A phenylalanine in a loop of the target, an arsenate reductase (glutaredoxin) from unclassified Flavobacteriaceae, stands out at this site: three side chains of the starting nanobody gather around it. The rest of the site consists of helices and loops rich in lysine. Every structure and binding outcome here is computed rather than measured.

Target sequence: MEFTIYHNPRCRKSREALEYLEEKGTEYRKVKYLEDLFDKETLGNVLKKIKLNPSEIVRKNETFWKKEYASRFLTEDQILEILVKHPRLIERPIITRSDKGVLARPLENLIDFLK

Starting nanobody (VHH): QVQLQESGGGLVQPGGSLRLSCAASGRTFGNYDASWFRQAPGKEREFVAVAYWSGGTTFYADSVQGRFTVSRDDAKNTVYLQMNSLKPEDTAVYYCAIRVILGLFKSKGYWGQGTQVTVSS

This is the structural model for those sequences.
């Protein structure tokens, strides 16, 4: 089965992960999730594959997150909806294959996933 | 489940300092975020500070930025709020809150009972 990388080309860590896949000759599909948007179902499925909750993949240092949401005690479902509405808040890159995946932060997570 | 116990509140003069503590007990603590909120009489509860799990990321309400510091001692399961340069408008009941991951797509927030901070001459 082919790998999928959820990619942001403006993100150094996302570019590093993509370069690693290419270096290893890994067949992959690239999804630019800021253009090819998630919905609640598709993001939820990705999170199940990487076994992380919505609260664990928020880019919490983003000014927008801090101003709008850090003051609230949100449920996981509410955070999932926020991430769908504001995909810039999704931590990246994410790499999946079949029903498994990783958040490649650090890159070693991807290295281990390919082994 | 998780039980939270705040301490360190009291009466202090303007310009003074206090350190609040929030001891968490009940279960082994994996990943959790810890926050401080406060509520003055007749006002809605407001955010004060958060110490996110990994990475040491913190965030503060504008009204306390530069005066308050949130920190954590994971070995003691304790979260702290160092409050310096206290002002009368900081008078409130201060609440500790944590979010604990319970499983996939499941987390739960816990609140302490609160500790009174009074800043008055």
């Amino acid at each position: 089965m082919e790998f999928t990388i959820y990619h942001n080309p403006r993100c150094r860590k996302s570019r590093e992960a993509l370069e690693y896949l290419e270096e290893k000759g890994t067949e992959y599909r690239k999804v630019k999730y800021l253009e090819d948007l998630f919905d609640k179902e598709t993001l939820g499925n990705v999170l199940k594959k990487i076994k992380l909750n919505p609260s664990e993949i928020v880019r919490k240092n983003e000014t927008f997150w801090k101003k709008e949401y850090a003051s609230r005690f949100l449920t996981e479902d509410q955070i999932l909806e926020i991430l769908v509405k504001h995909p810039r808040l999704i931590e990246r890159p994410i790499i999946t294959r079949s029903d498994k995946g990783v958040l490649a932060r650090p890159l070693e997570n991807l290295i281990d996933f390919l082994k | 489940q998780v039980q939270l116990q705040e301490s360190g509140g009291g009466l202090v003069q303007p310009g003074g300092s206090l350190r609040l503590s929030c001891a968490a007990s009940g279960r082994t603590f994996g990943n959790y975020d810890a926050s401080w909120f406060r509520q003055a009489p007749g006002k809605e509860r407001e955010f004060v500070a958060v110490a996110y799990w990994s990475g040491g990321t913190t965030f503060y309400a504008d009204s306390v930025q530069g005066r308050f510091t949130v920190s954590r001692d994971d070995a003691k399961n304790t979260v702290y709020l160092q409050m310096n340069s206290l002002k009368p408008e900081d008078t409130a009941v201060y609440y500790c809150a944590i979010r604990v991951i319970l499983g996939l797509f499941k987390s739960k927030g816990y609140w302490g009972q609160g500790t009174q901070v009074t800043v008055s001459s």

Numbering is sequential along each chain, with no antibody scheme. The binder's A97, R99 and W111 surround that phenylalanine, target F73. Of the binder's three recognition loops, CDR1 and CDR2 meet target K60, while CDR3 reaches the stretch from target G44 to P54. Each candidate is built on the running best, initially the starting design.

## Candidate 1: A97G/Y110G

The A97G/Y110G variant shows much poorer predicted binding. In the starting CDR3, A97 rests against target F73 and Y110 grazes it, whereas the variant cannot be placed reliably. Two glycines remove side-chain surface and add backbone freedom, which may loosen the base of the loop.

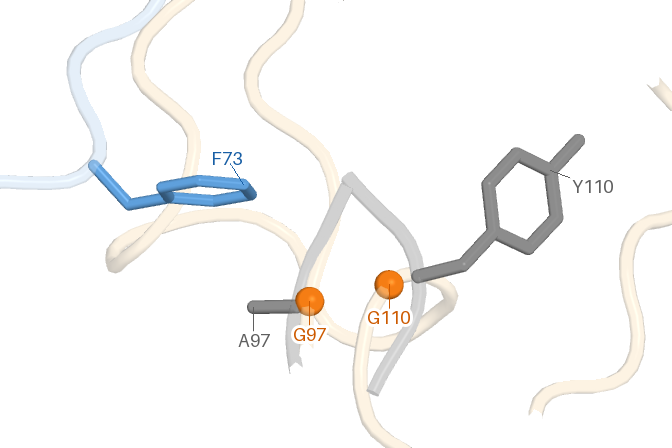
A97G/Y110G laid onto the earlier pose beside target F73, with old side chains gray, new ones orange and target residues blue. Dashes in these pictures mark polar contacts in a single prediction; the text goes by what most predictions agree on, which may be fewer bonds.

## Candidate 2: I101L/K106S

Predicted affinity after I101L/K106S is about unchanged. Binder I101 only brushes target N53, S55 and E76, while leucine settles against N53 and E56. Serine at binder position 106 gives up a faint contact with target E76, and neighbouring S107 loses its hydrogen bond to that glutamate. Gains and losses may cancel, and neither change is kept.

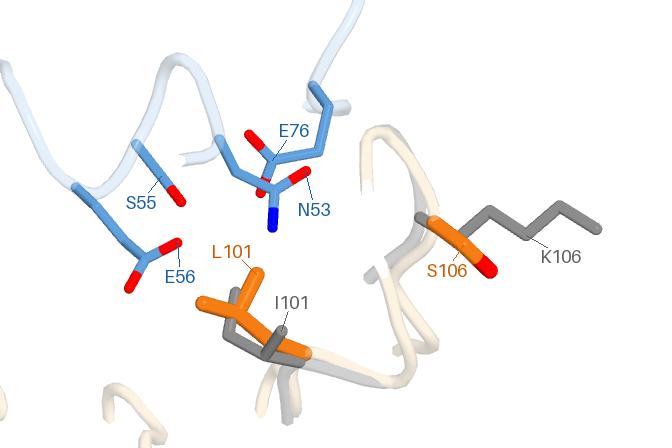
I101L/K106S with target N53, S55, E56 and E76.

## Candidate 3: N31H/Y52G/K106R

What N31H/Y52G/K106R does to modelled binding, relative to the running best, is reduce it sharply. Binder Y52, in CDR2, lies against target K60 and hydrogen-bonds to W65, while binder N31 and K106 make only glancing contacts. Losing the ring is a plausible cause, but the changes come together and yield no dependable pose.

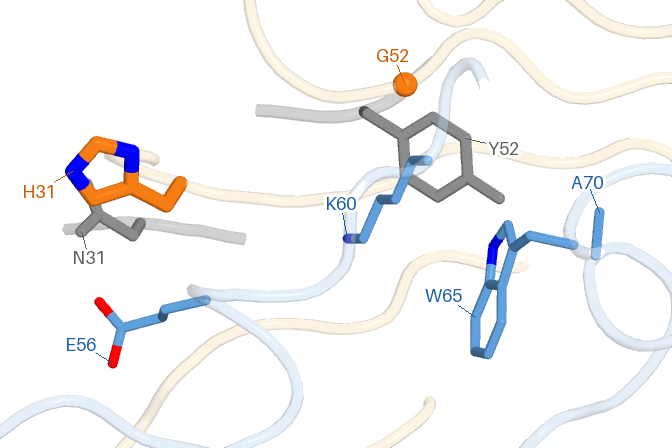
Y52G and N31H with target E56, K60, W65 and A70.

## Candidate 4: D33G/S107T

Consider D33G/S107T, which is predicted to worsen binding. Binder D33, in CDR1, forms a salt bridge with target K60, and binder S107 hydrogen-bonds to target E76. Glycine removes the charge, while threonine keeps a hydroxyl but adds a methyl group. With the new pose uncertain, either could be responsible.

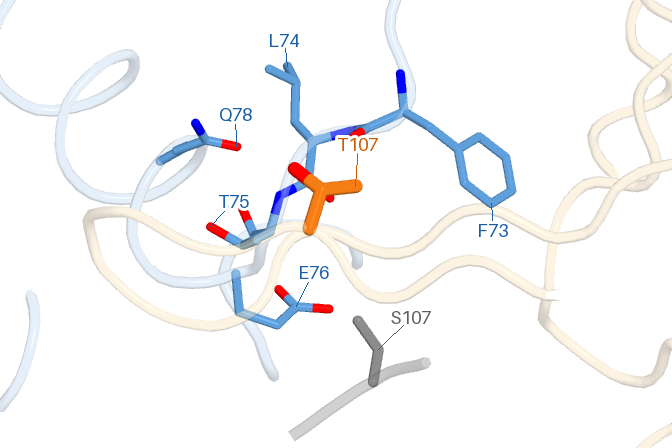
S107T laid onto the earlier pose, near target F73, L74 and E76.

## Candidate 5: R99N/L104M/F105D

The R99N/L104M/F105D variant shows far poorer computed binding and no settled pose. In CDR3, R99 hydrogen-bonds to the backbone of target L74, L104 leans on target K48 and K51, and F105 sits among target G44, L47, K48 and P54. Burying aspartate in that largely nonpolar patch is probably costly, though the other changes may contribute.

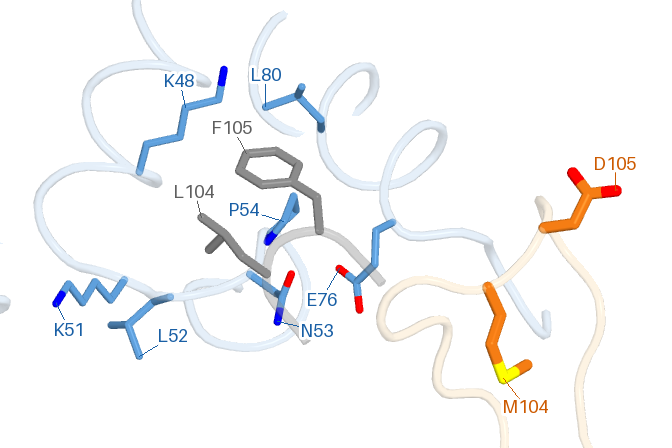
F105D and L104M laid onto the earlier pose, near target K48, K51, P54 and L80.

## Candidate 6: S35Y/F105V/S107I

Expected affinity after S35Y/F105V/S107I is greatly reduced. In the binder, valine has less reach than the F105 ring, isoleucine cannot reproduce the hydrogen bond from S107 to target E76, and tyrosine adds bulk where S35 has no consistent target contact. No reliable structure separates these possible causes.

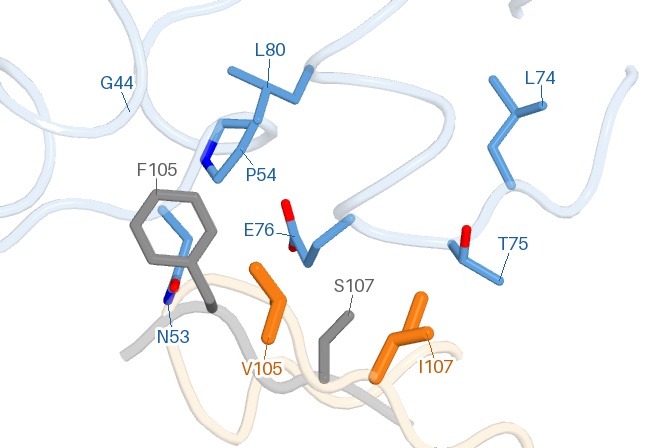
F105V and S107I with target G44, P54, E76 and L80.

## Candidate 7: Y52N/G109D

What Y52N/G109D does to predicted binding is weaken it severely, leaving the pose unresolved. The binder loses the ring that meets target K60 and W65, and gains a charge where G109, in CDR3, skims target F73. An aromatic face is generally a poor partner for a carboxylate, so both changes are suspect.

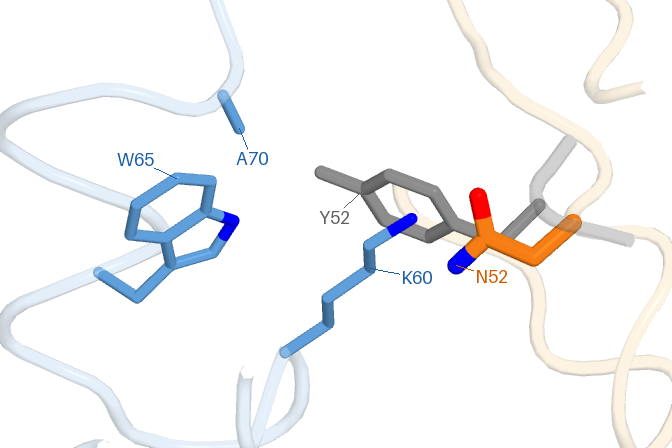
Y52N with target K60, W65 and A70.

## Candidate 8: Y52F/F59N

Consider Y52F/F59N, which tends to worsen modelled binding. Phenylalanine keeps the ring of binder Y52 but lacks its hydroxyl, the likely partner of target W65. Asparagine replaces binder F59, whose ring covers target K66 and A70. Either loss could weaken the hold of CDR2, and the variant has no trustworthy placement.

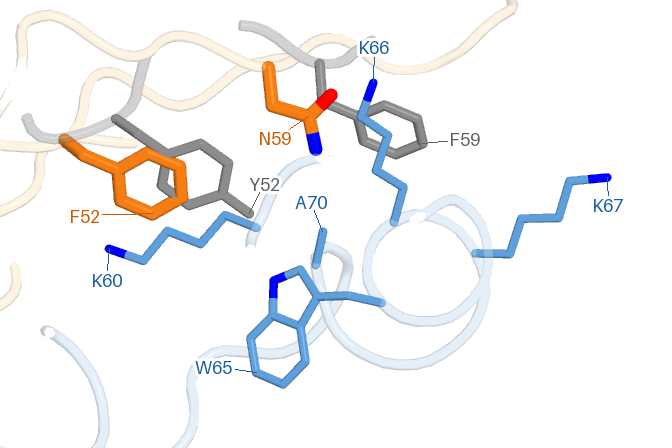
Y52F/F59N with target K60, W65, K66 and A70.

## Candidate 9: Y52M/G103V

The Y52M/G103V variant shows much poorer predicted binding, with no clear pose. Methionine offers target K60 and W65 neither a flat ring nor a hydroxyl. In CDR3, the backbone of G103 hydrogen-bonds to target N53, and branched valine may disfavour the loop shape this requires.

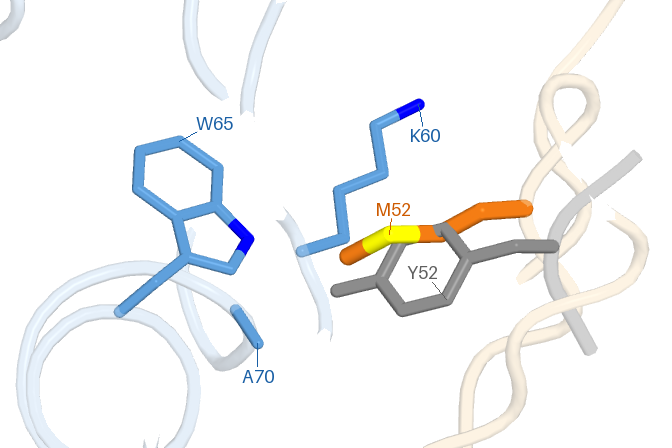
Y52M with target K60, W65 and A70.

## Candidate 10: F29S/G109T

Predicted affinity after F29S/G109T is improved. Binder position 29, in CDR1, has no stable target contact before or after, and T109 grazes target F73 as glycine does. Elsewhere, binder framework residue F37 comes against target F73 while binder R99 leaves it. This rearrangement may help, but the changed residues' own contacts do not explain the gain. Both changes enter the running best.

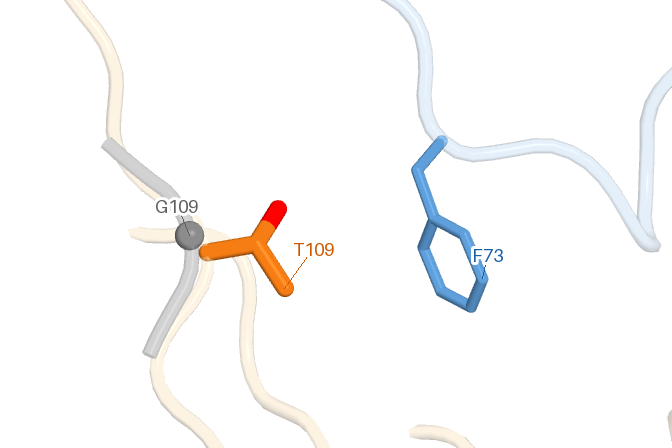
G109T with target F73.

## Candidate 11: I101Y/G103T

What I101Y/G103T does to computed binding, relative to the new running best, is reduce it greatly. Binder I101 now lies against target N53 and E56, beside the backbone bond from binder G103 to target N53. Two larger side chains may crowd this spot, although no firm pose confirms it.

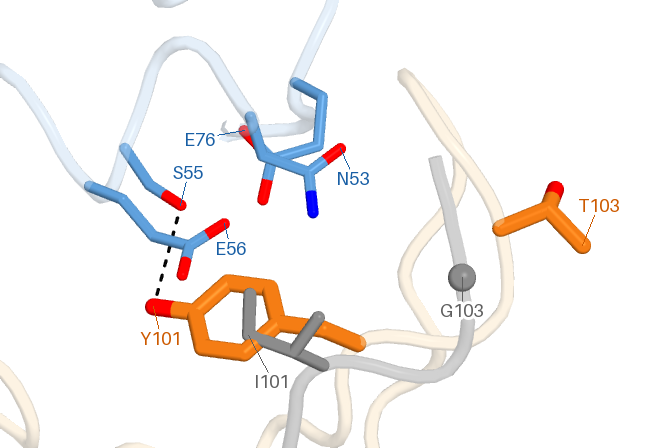
I101Y/G103T with target N53, S55, E56 and E76.

## Candidate 12: F59N/R99K

Consider F59N/R99K, which is expected to worsen binding. Binder F59 spans target K66, K67 and A70, but asparagine reaches only K66, and binder F47 also loses target A70. Lysine keeps the salt bridge that binder R99 now makes with target E76, but drops the hydrogen bond to the target's L74 backbone. Conserving charge need not conserve contacts: arginine's forked end can serve two partners more readily.

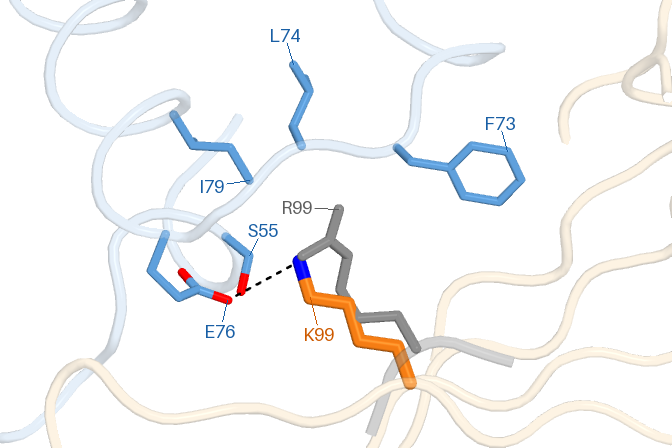
R99K with target F73, L74 and E76.

## Candidate 13: Y52L/I101V

The Y52L/I101V variant shows far poorer modelled binding and cannot be positioned with confidence. The binder trades its ring against target K60 for a branched chain and shortens the residue lying on target N53 and E56. Both replacements are hydrophobic, suggesting that shape matters in at least one place.

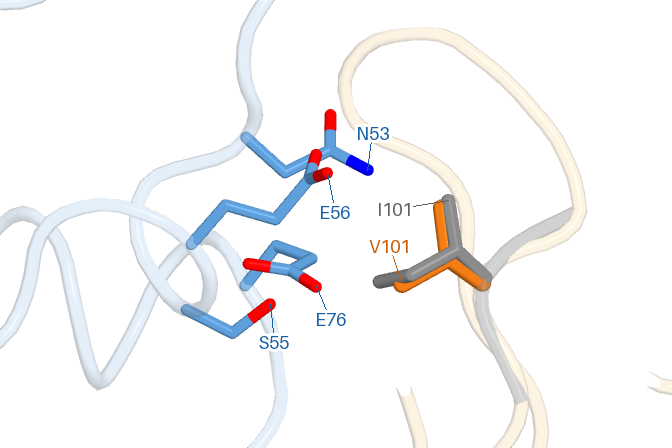
I101V with target N53, S55, E56 and E76.

## Candidate 14: N31Y/I101L

Computed affinity after N31Y/I101L is improved. In CDR1, N31 hardly reaches target E56, whereas tyrosine rests on it and hydrogen-bonds to target K60 and the backbone of S55. Binder L101 keeps the same partners as isoleucine. The new contacts point to the tyrosine, although it is not tested alone. Both changes are carried forward.

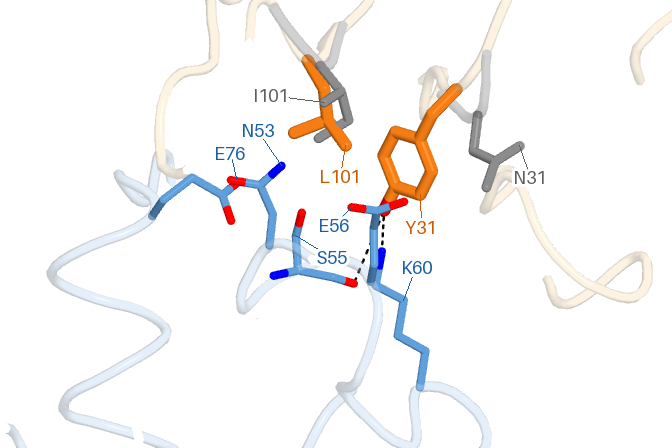
N31Y/I101L with target N53, S55, E56 and K60.

## Candidate 15: G103Y/K106S

What G103Y/K106S does to predicted binding is reduce it steeply, with no convincing pose. Binder K106 only skims target N53 and E76, and its serine replacement also appears in the neutral candidate 2. Suspicion therefore falls on the bulky tyrosine, placed where the binder's backbone bonds to target N53.

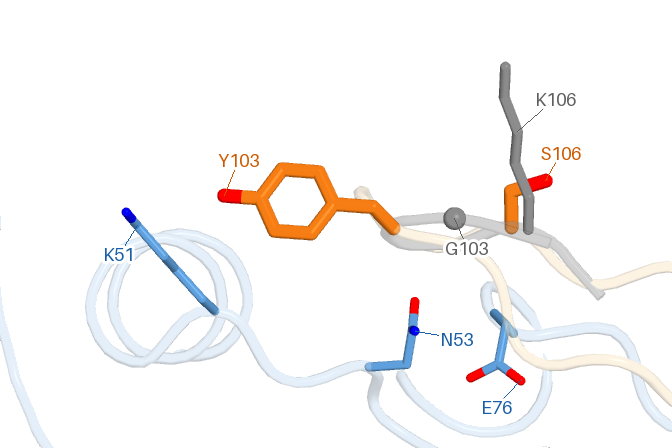
G103Y/K106S with target K51, N53 and E76.

## Candidate 16: D33G/L104F/K106N

Consider D33G/L104F/K106N, which tends to leave predicted binding alone. The binder loses its salt bridge to target K60 and the contacts of its own Y31, but binder Y32 engages target S55 and binder T57 meets target K60. In CDR3, F104 exchanges target K51 for L47, and N106 stays peripheral. The new contacts may offset the losses, so the salt bridge appears dispensable in this setting. The changes are not kept.

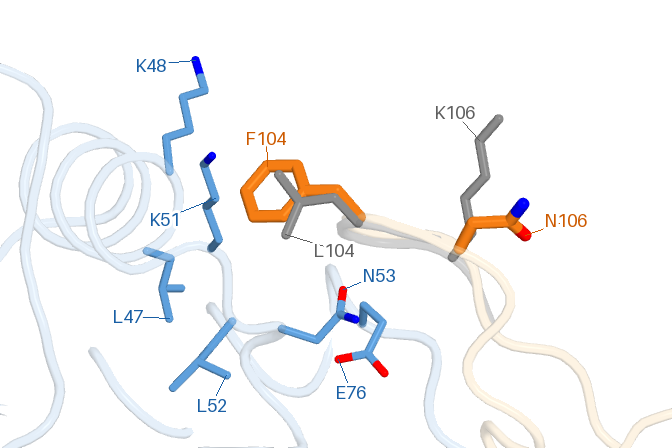
L104F and K106N with target L47, K48, L52 and N53.

## Candidate 17: D33N/L101E

The D33N/L101E variant shows much poorer expected binding, and its placement is uncertain. Asparagine neutralises the binder's partner for target K60, while glutamate puts a negative charge where binder L101 touches target E56. Since candidate 16 tolerates losing the salt bridge, repulsion between the glutamates is the likelier cause.

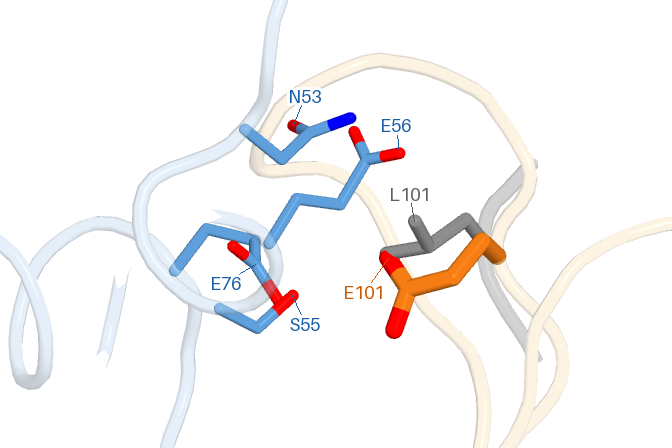
L101E laid onto the earlier pose, near target N53, S55, E56 and E76.

## Candidate 18: Y31L/G103A/F105W

Predicted affinity after Y31L/G103A/F105W is improved. Binder W105 keeps target L47, P54 and the backbone bond to N53, gives up K48, and adds G44 and L80, plausibly filling the patch better. Binder L31 loses the tyrosine's contacts, but binder Y32 settles on target S55 and E56, and binder F37 gains target S71.

Binder A103 loses glycine's hydrogen bond to target N53, and binder L101 and L104 lose target N53 and K48 respectively. Some changes may thus be merely tolerated, and none is isolated. All three are kept.

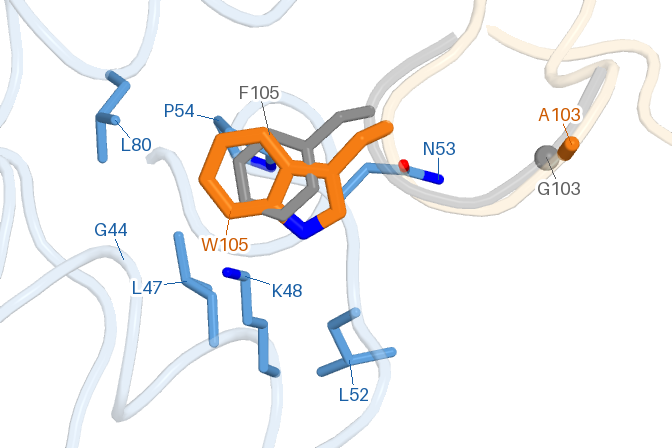
F105W and G103A with target G44, L47, N53, P54 and L80.

## The resulting design

Candidate 18 is the overall best, carrying F29S/N31L/I101L/G103A/F105W/G109T. Its predicted binding is far better than the starting design's, with moderate confidence in the modelled interface.

Final sequence: QVQLQESGGGLVQPGGSLRLSCAASGRTSGLYDASWFRQAPGKEREFVAVAYWSGGTTFYADSVQGRFTVSRDDAKNTVYLQMNSLKPEDTAVYYCAIRVLLALWKSKTYWGQGTQVTVSS

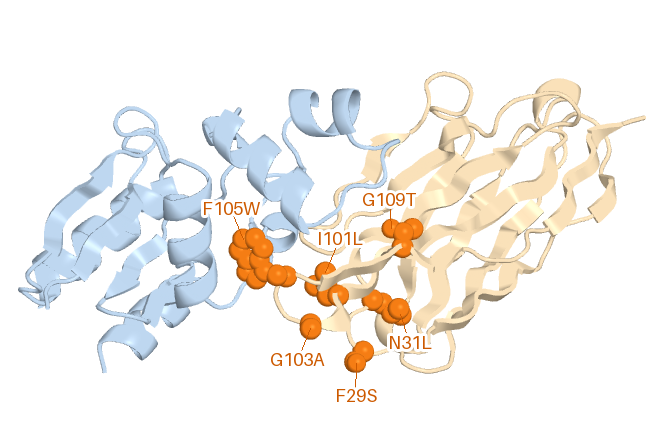
The final complex, with the target pale blue, the binder pale orange and side chains that differ from the start as orange spheres.

## What this target wants

The predictions favor a large aromatic at binder position 105, against target G44, L47, P54 and L80, with a hydrophobic neighbour at binder 104. They also favor enclosing target F73 with the binder's aromatic F37 and W111 and small A97 and T109. Binder Y52, F59 and F47 lay rings along the target from K60 to S71, and binder Y32 and L101 cover target E56.

The favored polar partners are binder R99 and S107 for target E76, with the arginine also reaching the target's L74 backbone. Binder D33 complements target K60, though one candidate does about as well without it.

On the binder, the predictions argue against replacing Y52 or F59, a small or acidic residue at 105, acid at 101 or 109, and anything larger than alanine at 103. Every candidate combines changes, so these preferences for single positions remain inferences.